# Designing a minibinder against Campylobacter ATP synthase subunit delta

The target is ATP synthase subunit delta from Campylobacter, possibly just one domain of it.

Target sequence: MNEVIAKKYVKALLESLELNELNEINEALGKIDSAFGIEKFIDILILPSLNAKAKADFVFSLTDSTNEKLKNFLYTLATAKRLEILPHIYREFSYQKSLKDNAFKGVIYSSFELSQANKKELEDKFSKKLNANINFDSKKTNYDGIKIELSDLGFEASFSMSLFKAKLSEYILKAIQ

Starting binder: DEEAAERFLRILLFRFVLRYIDTGDEDVARKFAVSYAKRALANGLSGPDDDDEDDLVDYSRSFVAALRRAQ

Co-folded model of the target and the binder:
Amino acid sequence: MNEVIAKKYVKALLESLELNELNEINEALGKIDSAFGIEKFIDILILPSLNAKAKADFVFSLTDSTNEKLKNFLYTLATAKRLEILPHIYREFSYQKSLKDNAFKGVIYSSFELSQANKKELEDKFSKKLNANINFDSKKTNYDGIKIELSDLGFEASFSMSLFKAKLSEYILKAIQ
Amino acid sequence: DEEAAERFLRILLFRFVLRYIDTGDEDVARKFAVSYAKRALANGLSGPDDDDEDDLVDYSRSFVAALRRAQ
């Protein structure tokens, strides 16, 4: 429901922006999205005593941006009483920006650290396979194996160490005598 | 030792993952990992990563020793 509405707003916003504005707007929307985790911010957004312009100005003031297109966009949302969908707008905007940049960020989870060289190999492998610029953040977790997520591309794969070892041991002993 | 065997297993898992990304085929990737292990034991292999290549033979021998003890 809100996702469909957000997609329409994001499409319109993207059509008005130049490519060199996308980073600034994405960062600004990210700051606004973070504010939605703060109860006092939500309390201000729902105040009946603030008109749409006041609410939009307040939200705009949270960003470091001076971009008039963003300011007008926020006024449009506020007038339609749709400022609450800004988290959905941020997620969609970031996704569409990744598509336009042909650049996607993923996460590698493991209980052991991959070297920078190994991380680079994975990035290069995925970048070549997907014809895109793929970069990973590594997160050390309790997962015994390697788990790879590229959420914006719908890719998720888990490679359990214990399962791998169990399936591999017979073949390796056989191959070496 | 156990630490060396574990390091070899991590190397094999990573090589398996790289091959799986290329092929989408778990069996092909597993056979590649087996072939990689066989080459490491026979002749030593140069890794494409950091300065680990001199230790690879020791890691692979420790891994095989651990497998044989588990039988």

All structures and binding changes here are computer predictions, with nothing measured at the bench.

## Round 1

The first swap is R to V at position 15, where the binder's arginine forms a salt bridge with target E121. With valine in place, predicted binding is weaker than for the starting design, which remains the incumbent.

V15 makes no stable contact, and binder L12, A37 and L41 lose their hold on target L168, I172 and I176. Losing the charge pair probably contributes.

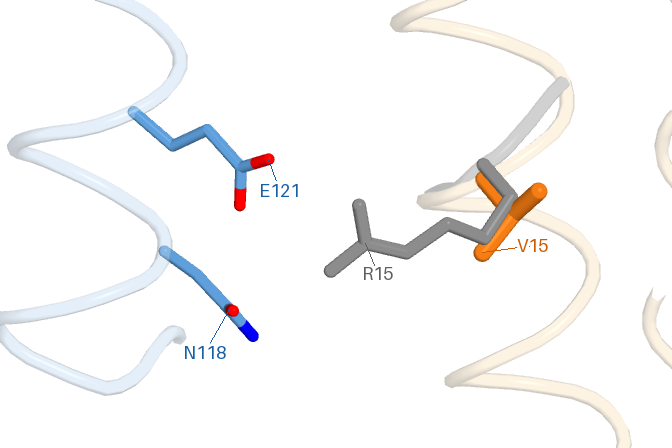
R to V at position 15 near target N118 and E121, with the old side chain gray, the new one orange and target residues blue. In every panel, a dashed line is a polar contact in that particular model; the description keeps to bonds found in a majority of the models.

## Round 2

Next is A to I at position 37, a helix 2 residue resting against target I172. On this prediction, the swap would weaken binding, so it is dropped.

I37 still meets I172, while binder L67 loses target S169. The branched side chain may crowd a spot that alanine already fills adequately.

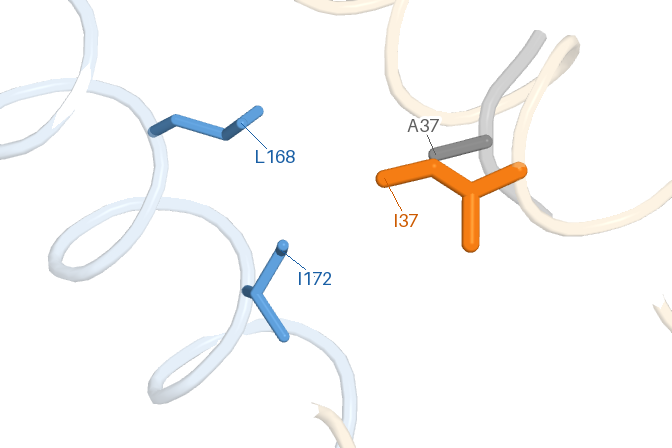
A to I at position 37, with target L168 and I172.

## Round 3

In helix 3, the swap is R to H at position 68, whose arginine only grazes target L173 and I176. If it is made, binding is likely to be poorer, and the incumbent stays.

H68 has no lasting contact, and binder L12 and L67 lose target L168 and L173. The arginine's marginal contacts don't readily explain this result.

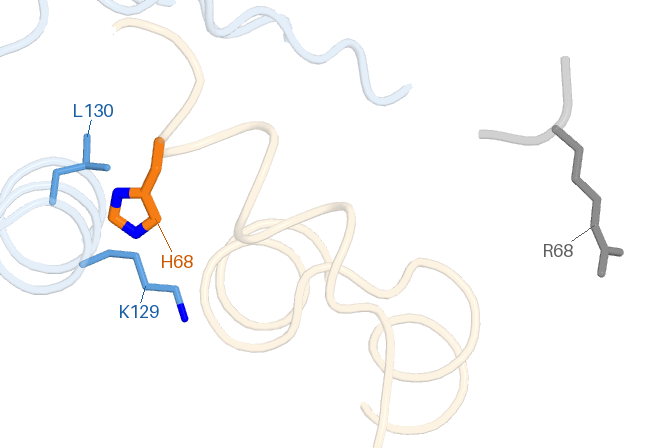
R to H at position 68, with the old binder overlaid on the new pose and target K129 and L130 drawn.

## Round 4

This round tries D to N at position 49, a loop residue that brushes target N118. With asparagine there, predicted binding is about the same as the incumbent's, and the swap isn't kept.

N49 doesn't settle against the target, so the charge at this peripheral spot seems to matter little.

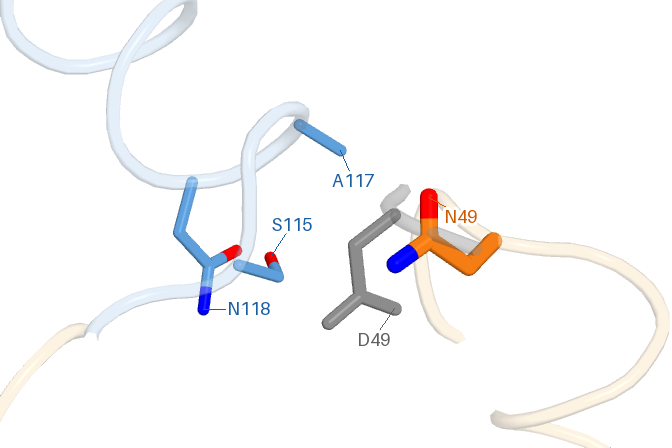
D to N at position 49, with target S115, A117 and N118.

## Round 5

The swaps are R to Q at position 30, P to I at 48, D to E at 55 and Y to L at 59. Binder R30 lies against target Y171 and the like-charged K167, P48 skims E121, and the other two make no regular contact. On this prediction, the set would make little difference to binding, so the incumbent stands.

Q30 only grazes target F164, K167 and L168, and the other new residues stay clear. Binder L41 shifts from target I176 to I172. Relief of charge repulsion may be offset by lost packing.

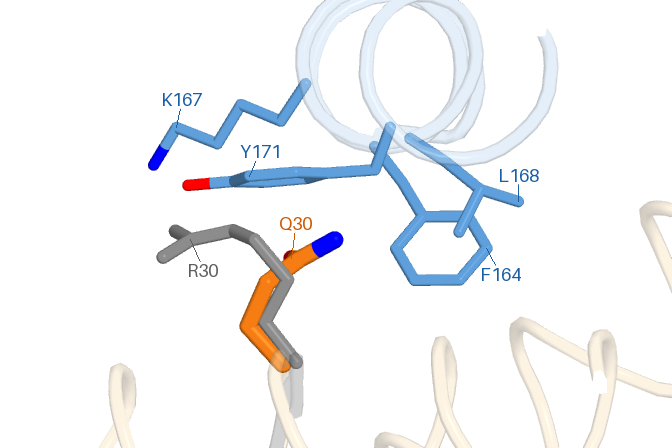
R to Q at position 30, with target F164, K167, L168 and Y171.

## Round 6

Here we have F to Q at position 16, L to H at 18, E to W at 26 and V to I at 64. Binder F16 sits on target F159 and F164, and L18 on E121, L122 and K125. E26 pairs with target K167, and V64 touches I176. With these made, binding is likely to be far poorer, and the set is discarded.

No reliable bound arrangement emerges. Putting polar groups on hydrophobic contacts while removing a salt bridge is a plausible cause, though no single swap can be blamed.

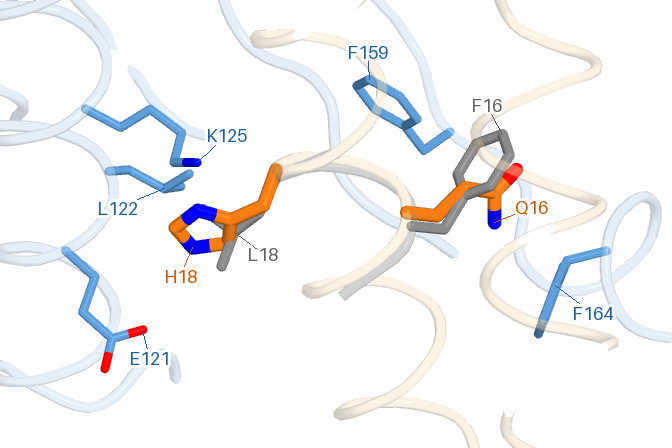
L to H at position 18 and F to Q at 16, with target E121, L122, K125, F159 and F164.

## Round 7

This set is L to V at position 12, F to P at 14, L to I at 18 and L to P at 67. Binder L12 contacts target F164 and L168, F14 and L18 cover the region around E121 and L122, and L67 meets S169, I172 and L173. With these in place, predicted binding is weaker than the incumbent's, so none is kept.

P14 and I18 still touch the target, and binder R15 gains a hydrogen bond to N118. But V12 keeps only F164, P67 disengages, and binder A37, L41 and F63 lose target I172 or I176. Proline lacks the backbone NH that helices rely on, so distortion is a reasonable suspect.

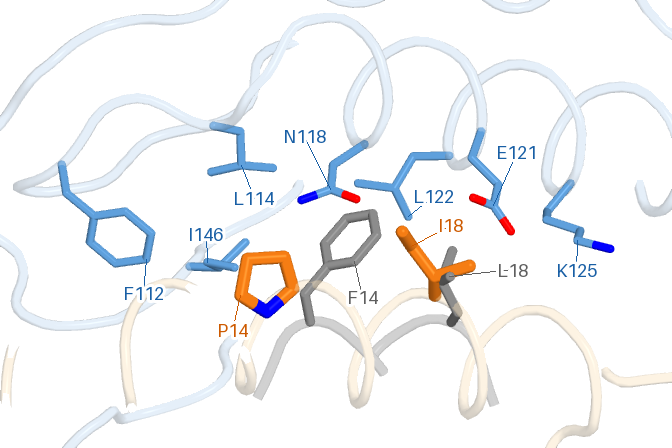
F to P at position 14 and L to I at 18, with target residues including F112, L114, N118 and L122.

## Round 8

Now come L to F at position 13, R to P at 15, D to E at 50 and A to S at 70. Binder L13 nestles against target G145, I146, M161 and F164, R15 pairs with E121, and the others have no stable contact. On this prediction, the combination would make binding much weaker, and the incumbent holds.

F13 additionally reaches target F112, F159 and S160. However, the salt bridge disappears, and binder L9, L12 and R30 lose target M161, L168 and Y171. A proline inside helix 1 may outweigh any benefit from the ring.

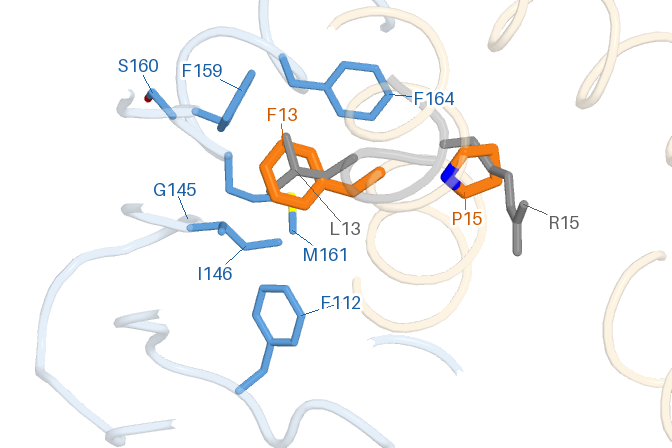
L to F at position 13 and R to P at 15, with target residues including F112, I146, F159 and F164.

## Round 9

The swaps are L to H at position 13, F to I at 14, V to L at 17 and R to L at 30. Binder L13 occupies the patch around target I146 and M161, F14 spans L114, N118, E121 and L122, V17 touches F159, and R30 meets K167 and Y171. If these are made, binding is likely to be much poorer, so they are left behind.

H13 puts a polar ring among target I146, F159, M161 and F164, which is probably costly, and I14 reaches only F112 and N118. Broader packing by L17 and a new salt bridge from binder E6 to target K165 apparently can't compensate.

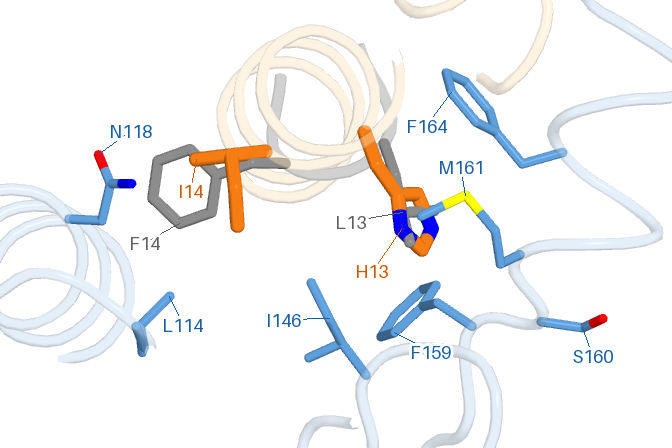
L to H at position 13 and F to I at 14, with target residues including L114, I146, F159 and M161.

## Round 10

This round combines L to Y at position 9, L to W at 13, I to F at 21 and L to W at 41. Binder L9 and L13 share target M161 and F164, I21 lies on K125 and F126, and L41 on I176. With all of them in place, predicted binding is far weaker than the incumbent's, and nothing carries forward.

The complex has no trustworthy pose. So many enlargements at once may overfill the interface.

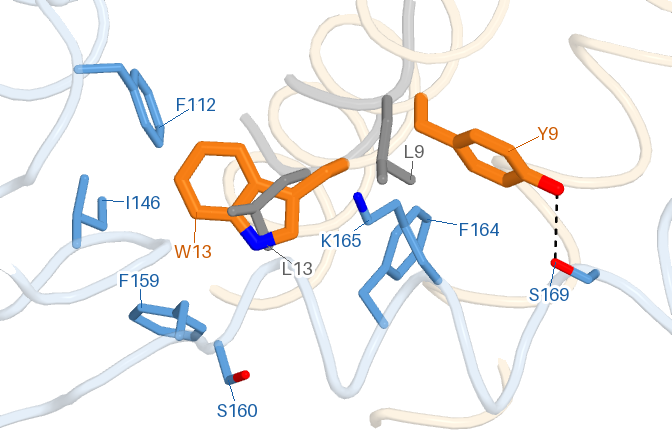
L to W at position 13 and L to Y at 9, with target residues including I146, F159, F164 and K165.

## Round 11

The swap is Y to W at position 20, where the binder's tyrosine leans on target F159. On this prediction, it would weaken binding, so tyrosine stays.

W20 keeps F159 and adds target F155, so the contacts alone don't account for the drop.

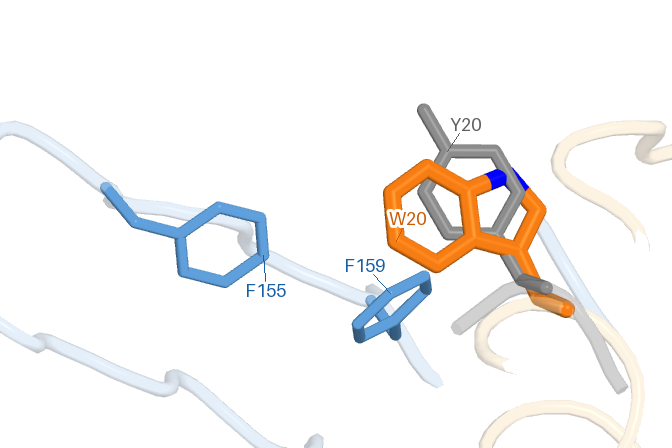
Y to W at position 20, with target F155 and F159.

## Round 12

Next are L to F at position 13, F to M at 14, L to F at 18 and Y to E at 36. Binder L13 sits by target I146, M161 and F164, F14 and L18 share E121 and L122, and Y36 has no regular contact. If these are made, binding is likely to be better, and this becomes the incumbent.

F13 again extends to target F112, F159 and S160. M14 trades E121 and L122 for F112 and I146, F18 adds N118, and E36 stays clear. Fuller hydrophobic packing may explain the gain, even though binder R15 loses its salt bridge. No swap earns the credit alone, but round 8's setback now looks more attributable to F13's companions.

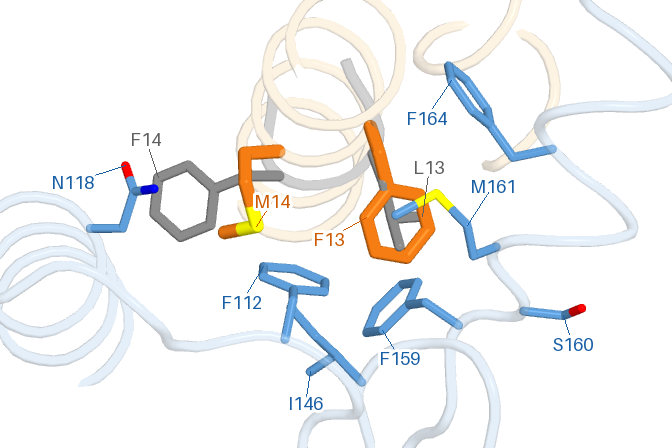
L to F at position 13 and F to M at 14, with target residues including F112, I146, F159 and F164.

## Round 13

On the new incumbent, the swap is A to L at position 37, whose alanine now just brushes target L168. With leucine there, predicted binding is weaker, so alanine stays.

L37 reaches target I172, but binder L41 loses that residue and L67 loses L173. As in round 2, extra bulk seems to displace neighbors.

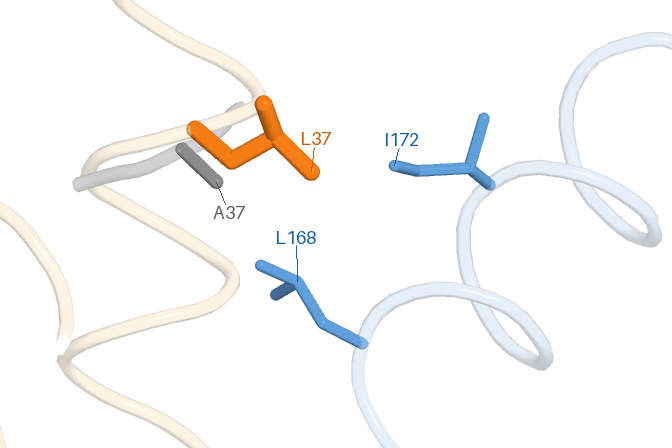
A to L at position 37, with target L168 and I172.

## Round 14

This round makes V to L at position 34, where the binder's valine contacts target Y171. On this prediction, the swap would strengthen binding, and it joins the incumbent.

L34 keeps Y171 and adds target L168, which binder F8 now touches too. Leucine's longer reach probably fills a hydrophobic gap, and it also suits a helix better than valine.

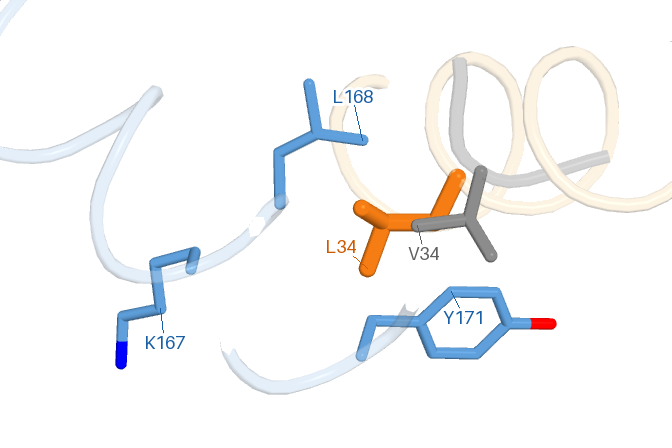
V to L at position 34, with target K167, L168 and Y171.

## Round 15

The swaps are F to I at position 8, F to N at 13, M to S at 14 and F to H at 18. Binder F8 covers target L168 and I172, F13 and M14 share F112 and I146, and F18 runs from N118 to K125. If these are made, binding is likely to be far poorer, so the incumbent is retained.

No dependable pose is found. Smaller, mostly polar replacements presumably strip away much of the hydrophobic face.

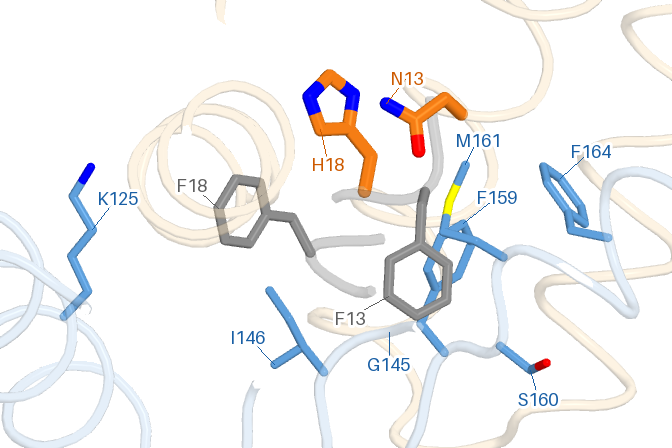
F to N at position 13 and F to H at 18, with target residues including K125, I146, F159 and F164.

## What this target wants

The best design carries the swaps from rounds 12 and 14. It has a confidently modelled interface and is predicted to bind better than the start.

Final binder: DEEAAERFLRILFMRFVFRYIDTGDEDVARKFALSEAKRALANGLSGPDDDDEDDLVDYSRSFVAALRRAQ

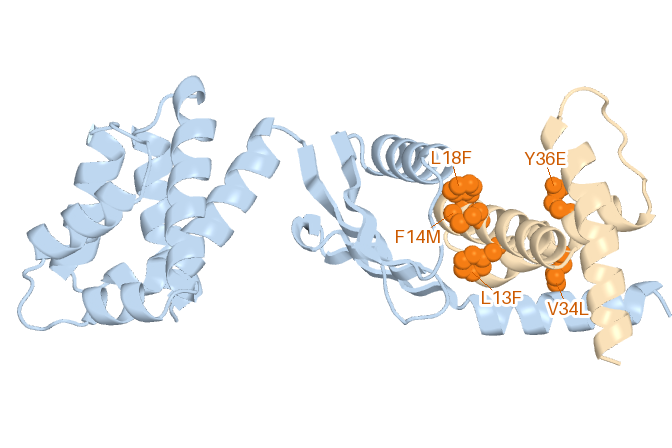
The final complex, with the target pale blue, the binder pale orange and changed side chains as orange spheres.

The predictions favor a broad hydrophobic face on binder helix 1. F13 sits among target F112, I146, F159, M161 and F164, supported by binder L9, L12, F16, V17 and Y20. Flexible M14 and aromatic F18 extend this face toward target N118 and L122, although their individual contributions remain untested. At the edge, binder I21 meets target F126, and D22 pairs with K125.

Along the target helix from L168 to L173, the predictions favor leucine at binder position 34, with nonpolar support from F8, L41, F63 and L67, and a small alanine at 37.

They disfavor more bulk at 37, tryptophan at 20, and the single swaps tried at R15 and R68. Sets that put prolines in helices, polar residues on the hydrophobic face or several large rings in at once also fare worse, and additional contacts do not by themselves mean stronger predicted binding.